# Designing a minibinder against a Chromobacterium TonB domain protein

The target is a TonB C-terminal domain-containing protein from Chromobacterium.

Target sequence: MLRKWLLAAVALCEAASVWAACEKTVSPVYPPSVLAAHPIKVKVTVFFDTGEDGLVSKLVRLDFNEAMDETDRNAFKASIDTALKQYKCAPNAHLKQLFGFAFD

Starting binder: MPPIIPKPKERLGRDGYRFTFEVEGFRSFEVTLIRRPDADGRRYTVTGRAIREDSDRPVELERMDVVARSAMDAARIAYYALLDEAAEAAAQ

This is the structural model for those sequences.
Amino acid sequence: MLRKWLLAAVALCEAASVWAACEKTVSPVYPPSVLAAHPIKVKVTVFFDTGEDGLVSKLVRLDFNEAMDETDRNAFKASIDTALKQYKCAPNAHLKQLFGFAFD
Amino acid sequence: MPPIIPKPKERLGRDGYRFTFEVEGFRSFEVTLIRRPDADGRRYTVTGRAIREDSDRPVELERMDVVARSAMDAARIAYYALLDEAAEAAAQ
């Protein structure tokens, strides 16, 4: 069966699941500033790379499924970054982690 | 957005829960949550599996790390994520 993943066909090293590649993951905290102001339900798909030590070296992309202002978006990004800094994964990996935030 | 009403949740051991949804165009549509140890009671590992009526190949939601006030809220965000995966699979 032919697949229509054109971008996937170009990138043979597609992002792998953190659940197979990481021995330690940490859940982010719902950003207090967002929760206090206007709670948002959102799914964020995060693509990141690890270095030779298996620690997160680069946040490649964050895909939000809900529109929000830049302040809120930055709050979620900061919370996710804090959690990812505590991950321990396979070295030199390209990984994907799905996060859900439902604190409304 | 209209409410999504699952069948009553089913326990799967001490920390697991399954929510089954009746969704048009699907033979089965379910989400499984595992409450995460070492966290407050608001963090879940979530997976999903759906089977479309027009296909024998299951659609799976990649495991999600969910922060939610309740198991129901975690199940609902996973429901929409699984719908997105199913729509993407149908387009292939």
């Amino acid at each position: 069966m032919l697949r229509k993943w054109l971008l996937a066909a170009v990138a043979l090293c597609e992002a792998a699941s953190v659940w197979a590649a990481c021995e330690k993951t940490v859940s982010p905290v719902y950003p207090p500033s967002v929760l206090a102001a206007h709670p948002i339900k959102v799914k964020v798909t995060v693509f990141f790379d690890t270095g030779e030590d298996g620690l997160v070296s680069k946040l490649v992309r964050l895909d939000f499924n809900e529109a929000m202002d830049e302040t809120d978006r930055n709050a979620f990004k900061a919370s996710i970054d804090t959690a990812l800094k505590q991950y321990k994964c396979a070295p030199n990996a390209h990984l994907k982690q799905l996060f859900g935030f439902a604190f409304d | 957005m209209p409410p999504i009403i699952p069948k009553p949740k089913e326990r799967l051991g001490r920390d697991g829960y399954r929510f089954t949804f009746e969704v048009e165009g699907f033979r089965s549509f379910e989400v499984t949550l595992i409450r995460r140890p070492d966290a407050d009671g608001r963090r879940y590992t979530v997976t999903g599996r759906a089977i479309r009526e027009d296909s024998d190949r299951p659609v799976e939601l990649e495991r999600m790390d969910v922060v939610a006030r309740s198991a129901m809220d975690a199940a609902r965000i996973a429901y929409y994520a699984l719908l997105d995966e199913a729509a993407e699979a149908a387009a292939q």

Every structure and outcome here is a computed prediction, and none has been measured.

## Variant 1

Q: Rank the binder carrying Arg43 to Leu, Ala81 to Tyr and Glu88 to Met against the starting design: which binds more strongly?

A: The starting design is predicted to bind far more strongly and remains the incumbent. On the binder's fourth strand, Leu43 cannot make arginine's hydrogen bond to the backbone of target Pro28. In the helix, Tyr81 gains contacts with target Lys41, Val42, Lys43 and Gly100, but nearby binder Ile77 loses touch with Gly100. Position 88 makes no lasting contact either way.

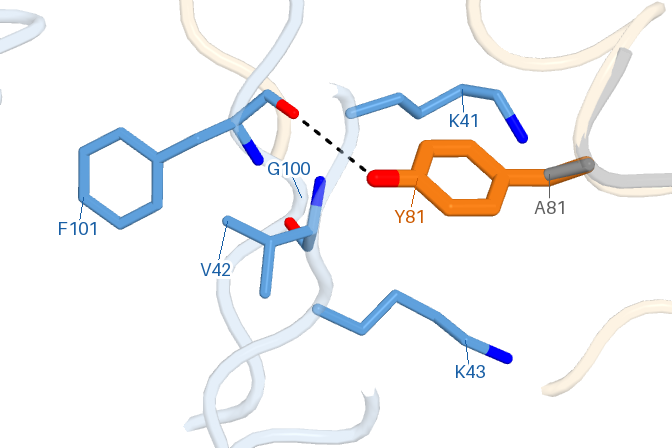
Binder Ala81 (gray, old binder overlaid on the new pose) to Tyr (orange), with target Lys41, Val42, Lys43 and Gly100 (blue). Dashes in these pictures mark polar contacts in a single prediction; the text goes by what most predictions agree on, which may be fewer bonds.

## Variant 2

Q: Do Arg43 to Lys, Val67 to Ile and Ile77 to Phe do anything to binding?

A: Yes, they strengthen predicted binding, and all three are kept. In the helix, Ile77 touched only target Gly100, whereas the broad Phe77 ring covers target Lys41 to Lys43 and Gly100 to Ala102. On the sixth strand, Ile67 keeps valine's backbone hydrogen bonds and also reaches target Phe101. Binder Lys43 still touches target Ser27 but lacks the bond to Pro28. The added packing probably helps, though no mutation is tested alone.

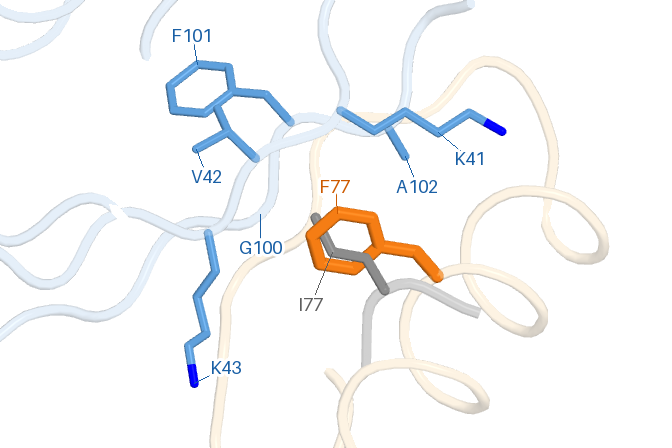
Ile77 to Phe, with target Lys41 to Lys43 and Gly100 to Ala102.

## Variant 3

Q: Is the binder improved by Asp65 to Trp, Arg69 to Phe and Phe77 to Val?

A: It appears not; modelled binding worsens sharply. Trp65 preserves the sixth strand's backbone bonds and lies against target Trp19, Ser27 and Phe99, while loop residue 69 still touches target Phe103. Little Val77, however, reaches only target Ala102, a loss that may outweigh the tryptophan's new contacts.

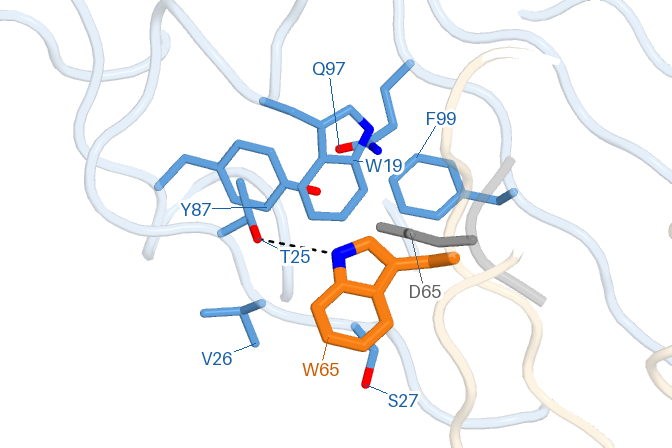
Asp65 to Trp, with target Trp19, Thr25, Ser27 and Phe99.

## Variant 4

Q: Which binds more strongly, the incumbent or a variant with Arg63 to Leu, Ala68 to Tyr and Phe77 to Asp?

A: The incumbent, by a wide predicted margin. The variant cannot be placed reliably, so its contacts are unknown. Previously, loop residue Arg63 rested on target Trp19, and Ala68 grazed target Ala102 and Phe103. Putting a small, charged aspartate where Phe77 packed so extensively is a plausible cause.

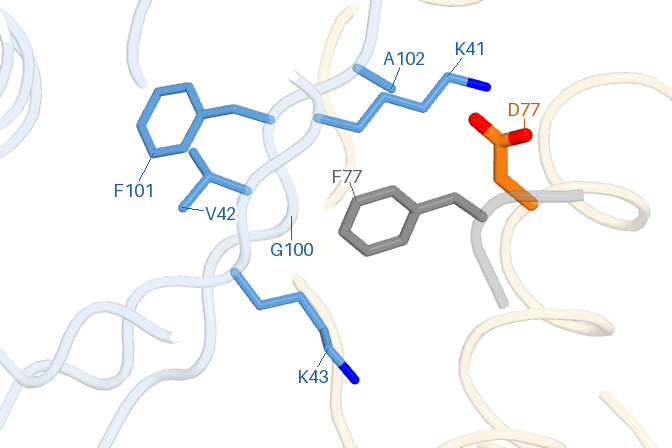
Phe77 to Asp, with target Lys41 to Lys43 and Gly100 to Ala102.

## Variant 5

Q: Do the binder mutations Lys43 to Ser and Val66 to Asn affect binding at all?

A: Yes, they are predicted to strengthen it, and both carry forward. Ser43 hydrogen-bonds to target Ser27, which lysine merely touched, and Asn66 sits against target Gly100 as valine did. Binder Arg36 also regains hydrogen bonds to target Thr25 and Ser27, perhaps because the shorter serine leaves it room.

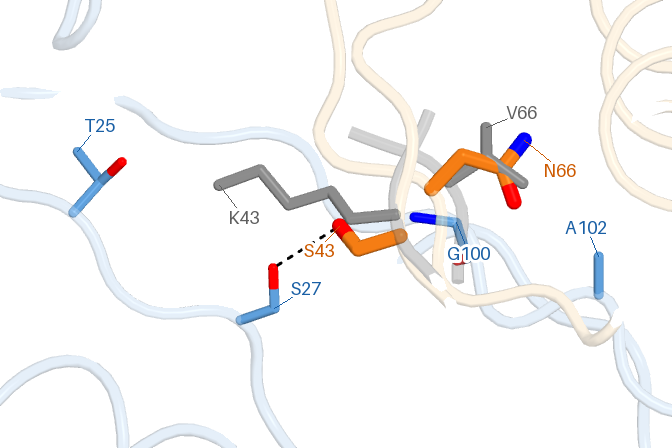
Val66 to Asn and Lys43 to Ser, with target Thr25, Ser27, Gly100 and Ala102.

## Variant 6

Q: Do Asp65 to Asn, Phe77 to His and Glu85 to Met improve the binder?

A: Apparently not; computed binding is much weaker. Asn65 keeps its hydrogen bonds but leaves target Trp19. The smaller, more polar His77 covers only target Gly100 and Ala102, and neutral Met85 gives up the helix's salt bridge to target Lys43. Any of these losses could contribute.

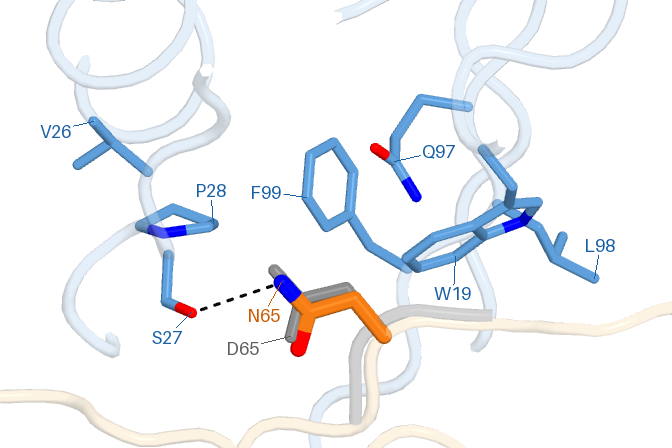
Asp65 to Asn, with target Trp19, Ser27, Leu98 and Phe99.

## Variant 7

Q: Rank Ala39 to Ser plus Asn66 to Val against the incumbent: which binds more strongly?

A: Neither; they look about equivalent in the prediction, so the incumbent stays. Loop position 39 has no consistent target contact, and either residue at 66 touches target Gly100. Hydrogen bonds from binder Arg63 and Asp65 to target Trp19 and Ser27, respectively, disappear without evident cost.

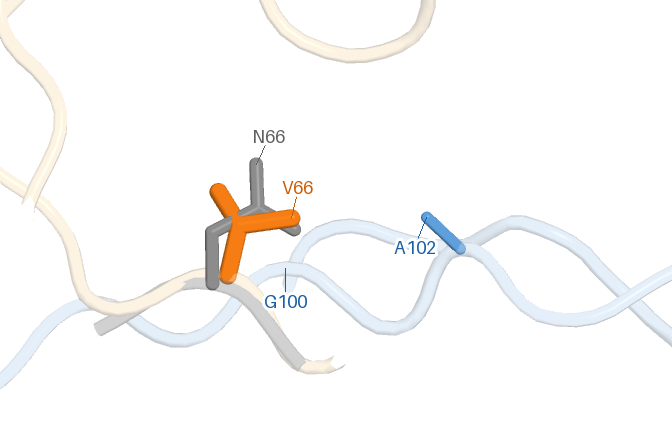
Asn66 to Val, with target Gly100 and Ala102.

## Variant 8

Q: Does binding change with Asp65 to Gln, Asn66 to His and Asp73 to Phe?

A: Yes, it is predicted to weaken greatly. Gln65 adds hydrogen bonds to target Tyr87 and Gln97, His66 reaches target Phe101, and Phe73 in the helix removes a like-charge pairing with target Asp104. Losses elsewhere may outweigh these attractive changes: binder Ile67, Phe77 and Glu85 part from target Phe103, Phe101 and Lys43, respectively.

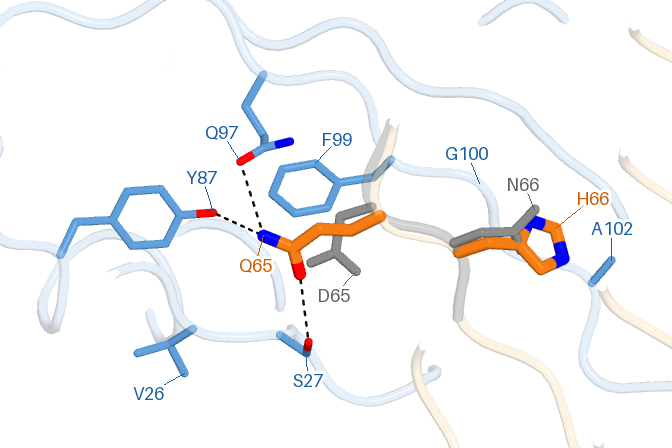
Asp65 to Gln and Asn66 to His, with target Ser27, Tyr87, Gln97 and Gly100.

## Variant 9

Q: Is the binder improved by Pro8 to Asn, Ala39 to Ser and Asn66 to Val?

A: It appears so; predicted binding strengthens, and this becomes the incumbent. Val66 still meets target Gly100, and binder Met64 regains contact with target Lys43. Only Pro8 to Asn distinguishes this from variant 7, which suggests it tips the balance. Yet position 8, on the first strand, never steadily touches the target, so the contacts do not explain why.

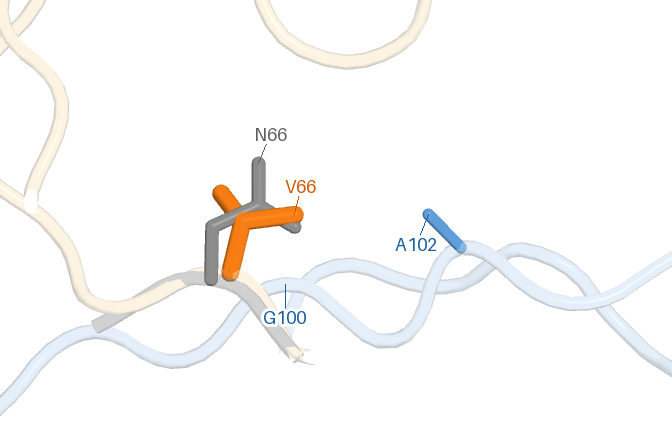
Asn66 to Val, beside target Gly100 and Ala102.

## Variant 10

Q: How does a variant with Arg36 to Asp, Ile67 to Asp and Phe77 to Ala rank against the incumbent?

A: The incumbent is expected to bind far more strongly. No dependable pose emerges for the variant. It removes the loop arginine that bonded to target Thr25 and Ser27, strips away the ring at 77, and puts a charge where Ile67 met nonpolar target Pro28, Phe101 and Phe103. Each could be costly.

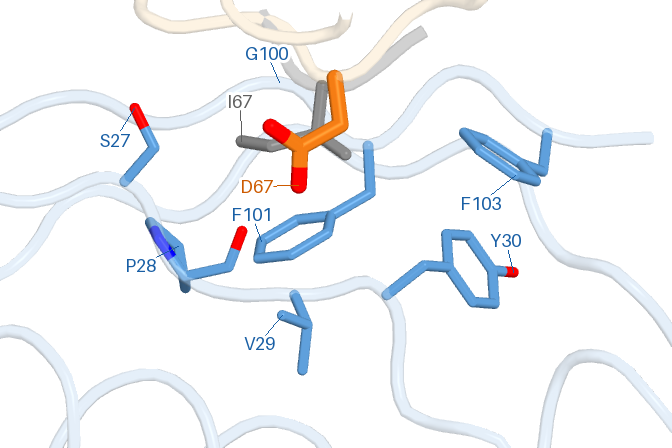
Ile67 to Asp, overlaid on the incumbent's pose, with target Pro28, Phe101 and Phe103.

## Variant 11

Q: Do Glu62 to Leu, Arg69 to Asp and Phe77 to Met do anything to binding?

A: Yes, they weaken it in the model. Leu62 forfeits a loop salt bridge to target Lys96, while Asp69 still touches target Phe103. Flexible Met77 keeps most of the ring's contacts but misses target Lys43, which also loses its bridge to binder Glu85. The retained packing may limit the damage.

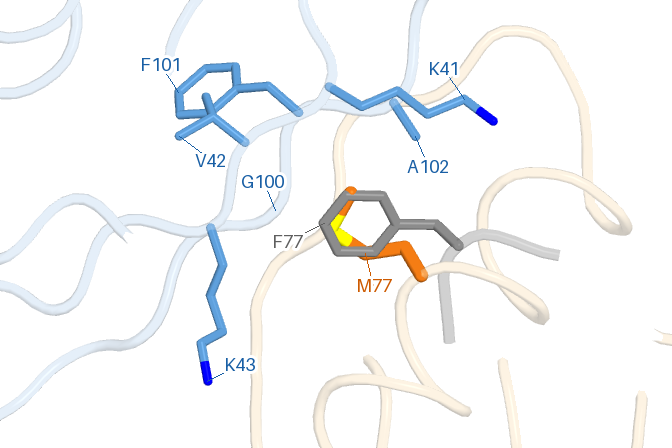
Phe77 to Met, with target Lys41 to Lys43 and Gly100 to Ala102.

## Variant 12

Q: Is the binder better with Asp65 to Gly, Arg69 to Phe and Phe77 to Lys?

A: It appears not; predicted binding falls steeply. The pose is too uncertain to read contacts from, including whether residue 69 still meets target Phe103. Glycine removes the side chain that lay against target Trp19 and Phe99 and may loosen the strand. Lys77 would bring positive charge near target Lys41 and Lys43.

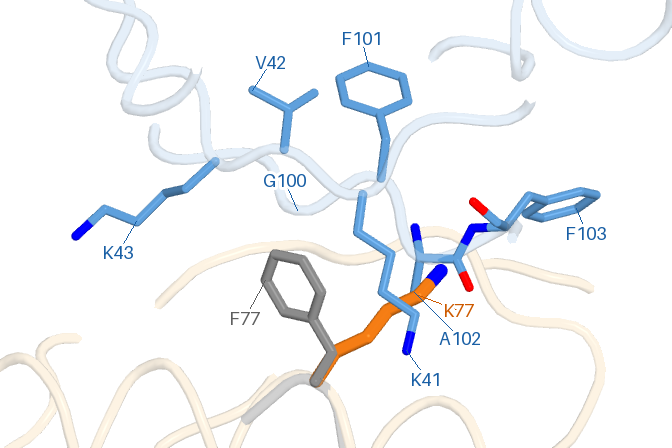
Phe77 to Lys, overlaid on the incumbent's pose, with target Lys41 to Lys43 and Gly100 to Phe103.

## Variant 13

Q: Rank Arg36 to Asn, Glu62 to Pro and Phe77 to Tyr against the incumbent: which is stronger?

A: The incumbent has the stronger computed binding. Short Asn36 loses the hydrogen bonds to target Thr25 and Ser27, and Pro62 cannot pair with target Lys96. Tyr77 bonds to the backbone of target Val42 but packs against only Gly100 and Ala102. The new bond apparently does not repay those losses.

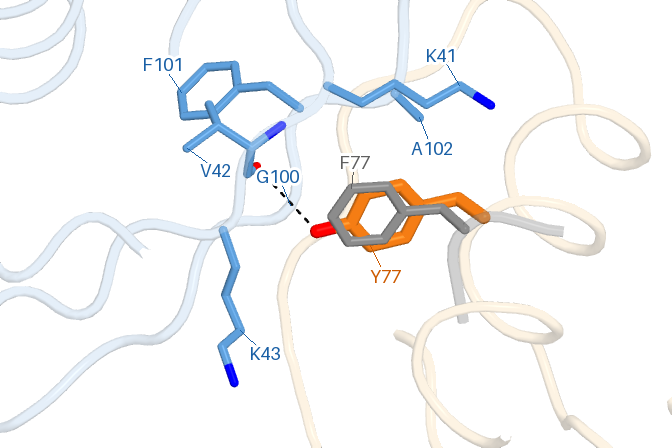
Phe77 to Tyr, with target Lys41 to Lys43 and Gly100 to Ala102.

## Variant 14

Q: Do Arg63 to Tyr and Phe77 to Ile have any effect on binding?

A: Yes, they are expected to weaken it. Tyr63 stays on target Trp19 and adds contacts with Val18, Thr25 and Gln97. Branched Ile77, however, no longer reaches target Lys41, Val42 or Lys43, and binder Glu62 loses target Lys96 and Leu98. These losses seem to dominate.

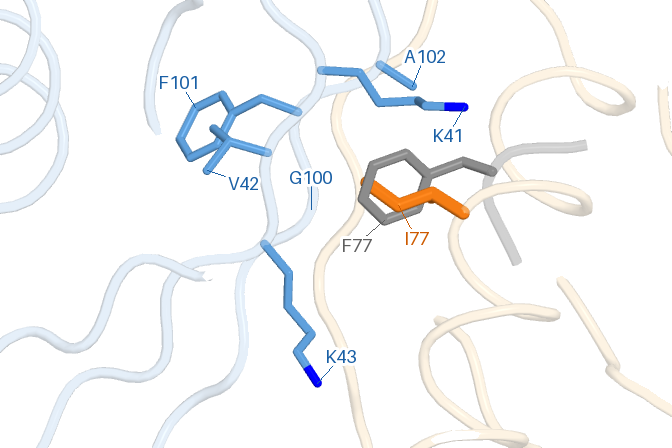
Phe77 to Ile, with target Lys41 to Lys43 and Gly100 to Ala102.

## Variant 15

Q: Is the binder improved by Glu62 to Gln, Arg69 to Met and Phe77 to Trp?

A: It seems not; modelled binding worsens. Gln62 trades the salt bridge to target Lys96 for a hydrogen bond, and Met69 stays against target Phe103. Trp77 bonds to the backbone of target Phe101 but loses packing against that residue and Val42. The missing charge or the bulkier ring could be responsible.

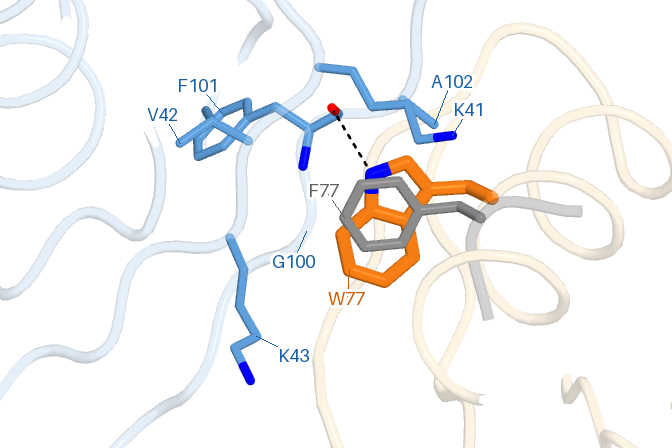
Phe77 to Trp, with target Lys41 to Lys43 and Gly100 to Ala102.

## Variant 16

Q: Which binds more strongly, the incumbent or a variant with Arg36 to Phe, Ile67 to Val and Phe77 to Trp?

A: The prediction heavily favors the incumbent. Phe36 touches target Ser27 but cannot replace arginine's hydrogen bonds. Val67 keeps all of isoleucine's partners, and Trp77 loses target Phe101. Trp77 accompanies a milder drop in variant 15, so the lost arginine is a reasonable, though unproven, suspect.

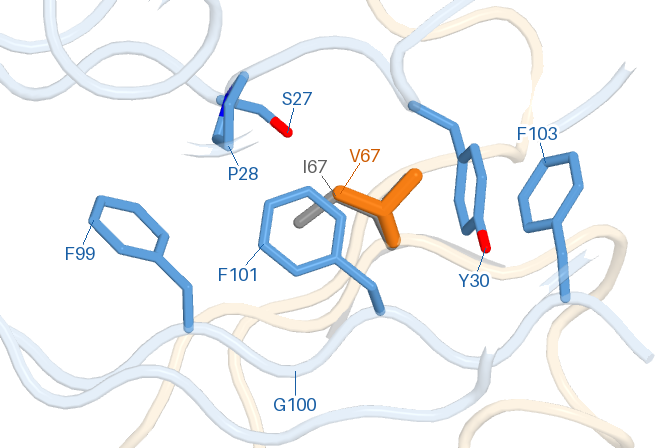
Ile67 to Val, with target Pro28, Gly100, Phe101 and Phe103.

## What the predictions favor

Variant 9 is the best overall and is predicted to bind far better than the start. It carries Pro8 to Asn, Ala39 to Ser, Arg43 to Ser, Val67 to Ile and Ile77 to Phe, with Val66 restored.

Final binder: MPPIIPKNKERLGRDGYRFTFEVEGFRSFEVTLIRRPDSDGRSYTVTGRAIREDSDRPVELERMDVIARSAMDAARFAYYALLDEAAEAAAQ

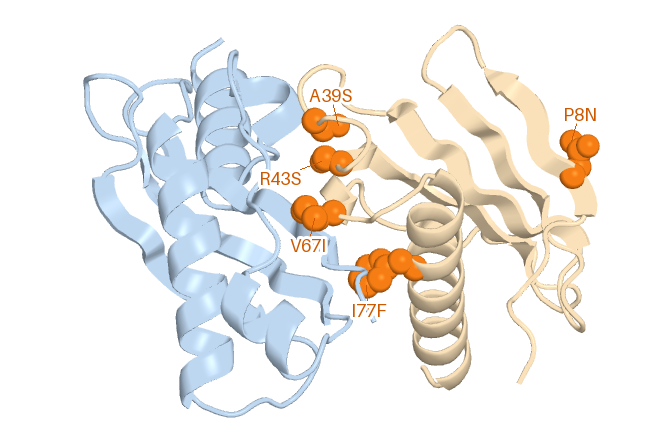
The final complex, with the target pale blue, the binder pale orange and side chains that differ from the start as orange spheres.

The predictions favor a binder strand whose residues 65 and 67 pair, backbone to backbone, with target Leu98, Gly100 and Ala102. The best design keeps Asp at 65 and sets a nonpolar Ile at 67 against target Pro28, Phe101 and Phe103. From the helix, Phe77 spans target residues 41 to 43 and 100 to 102. Every variant replacing it fares worse, although each carries other mutations too.

Around this core, the favored binder residues are polar: Arg36 and a small Ser43 to hydrogen-bond with the target's Thr25 to Ser27 loop, and acidic Glu62 and Glu85 to pair with target Lys96 and Lys43. The predictions argue against charged or small residues at 77, a charge at 67, and new contacts gained at the expense of established ones.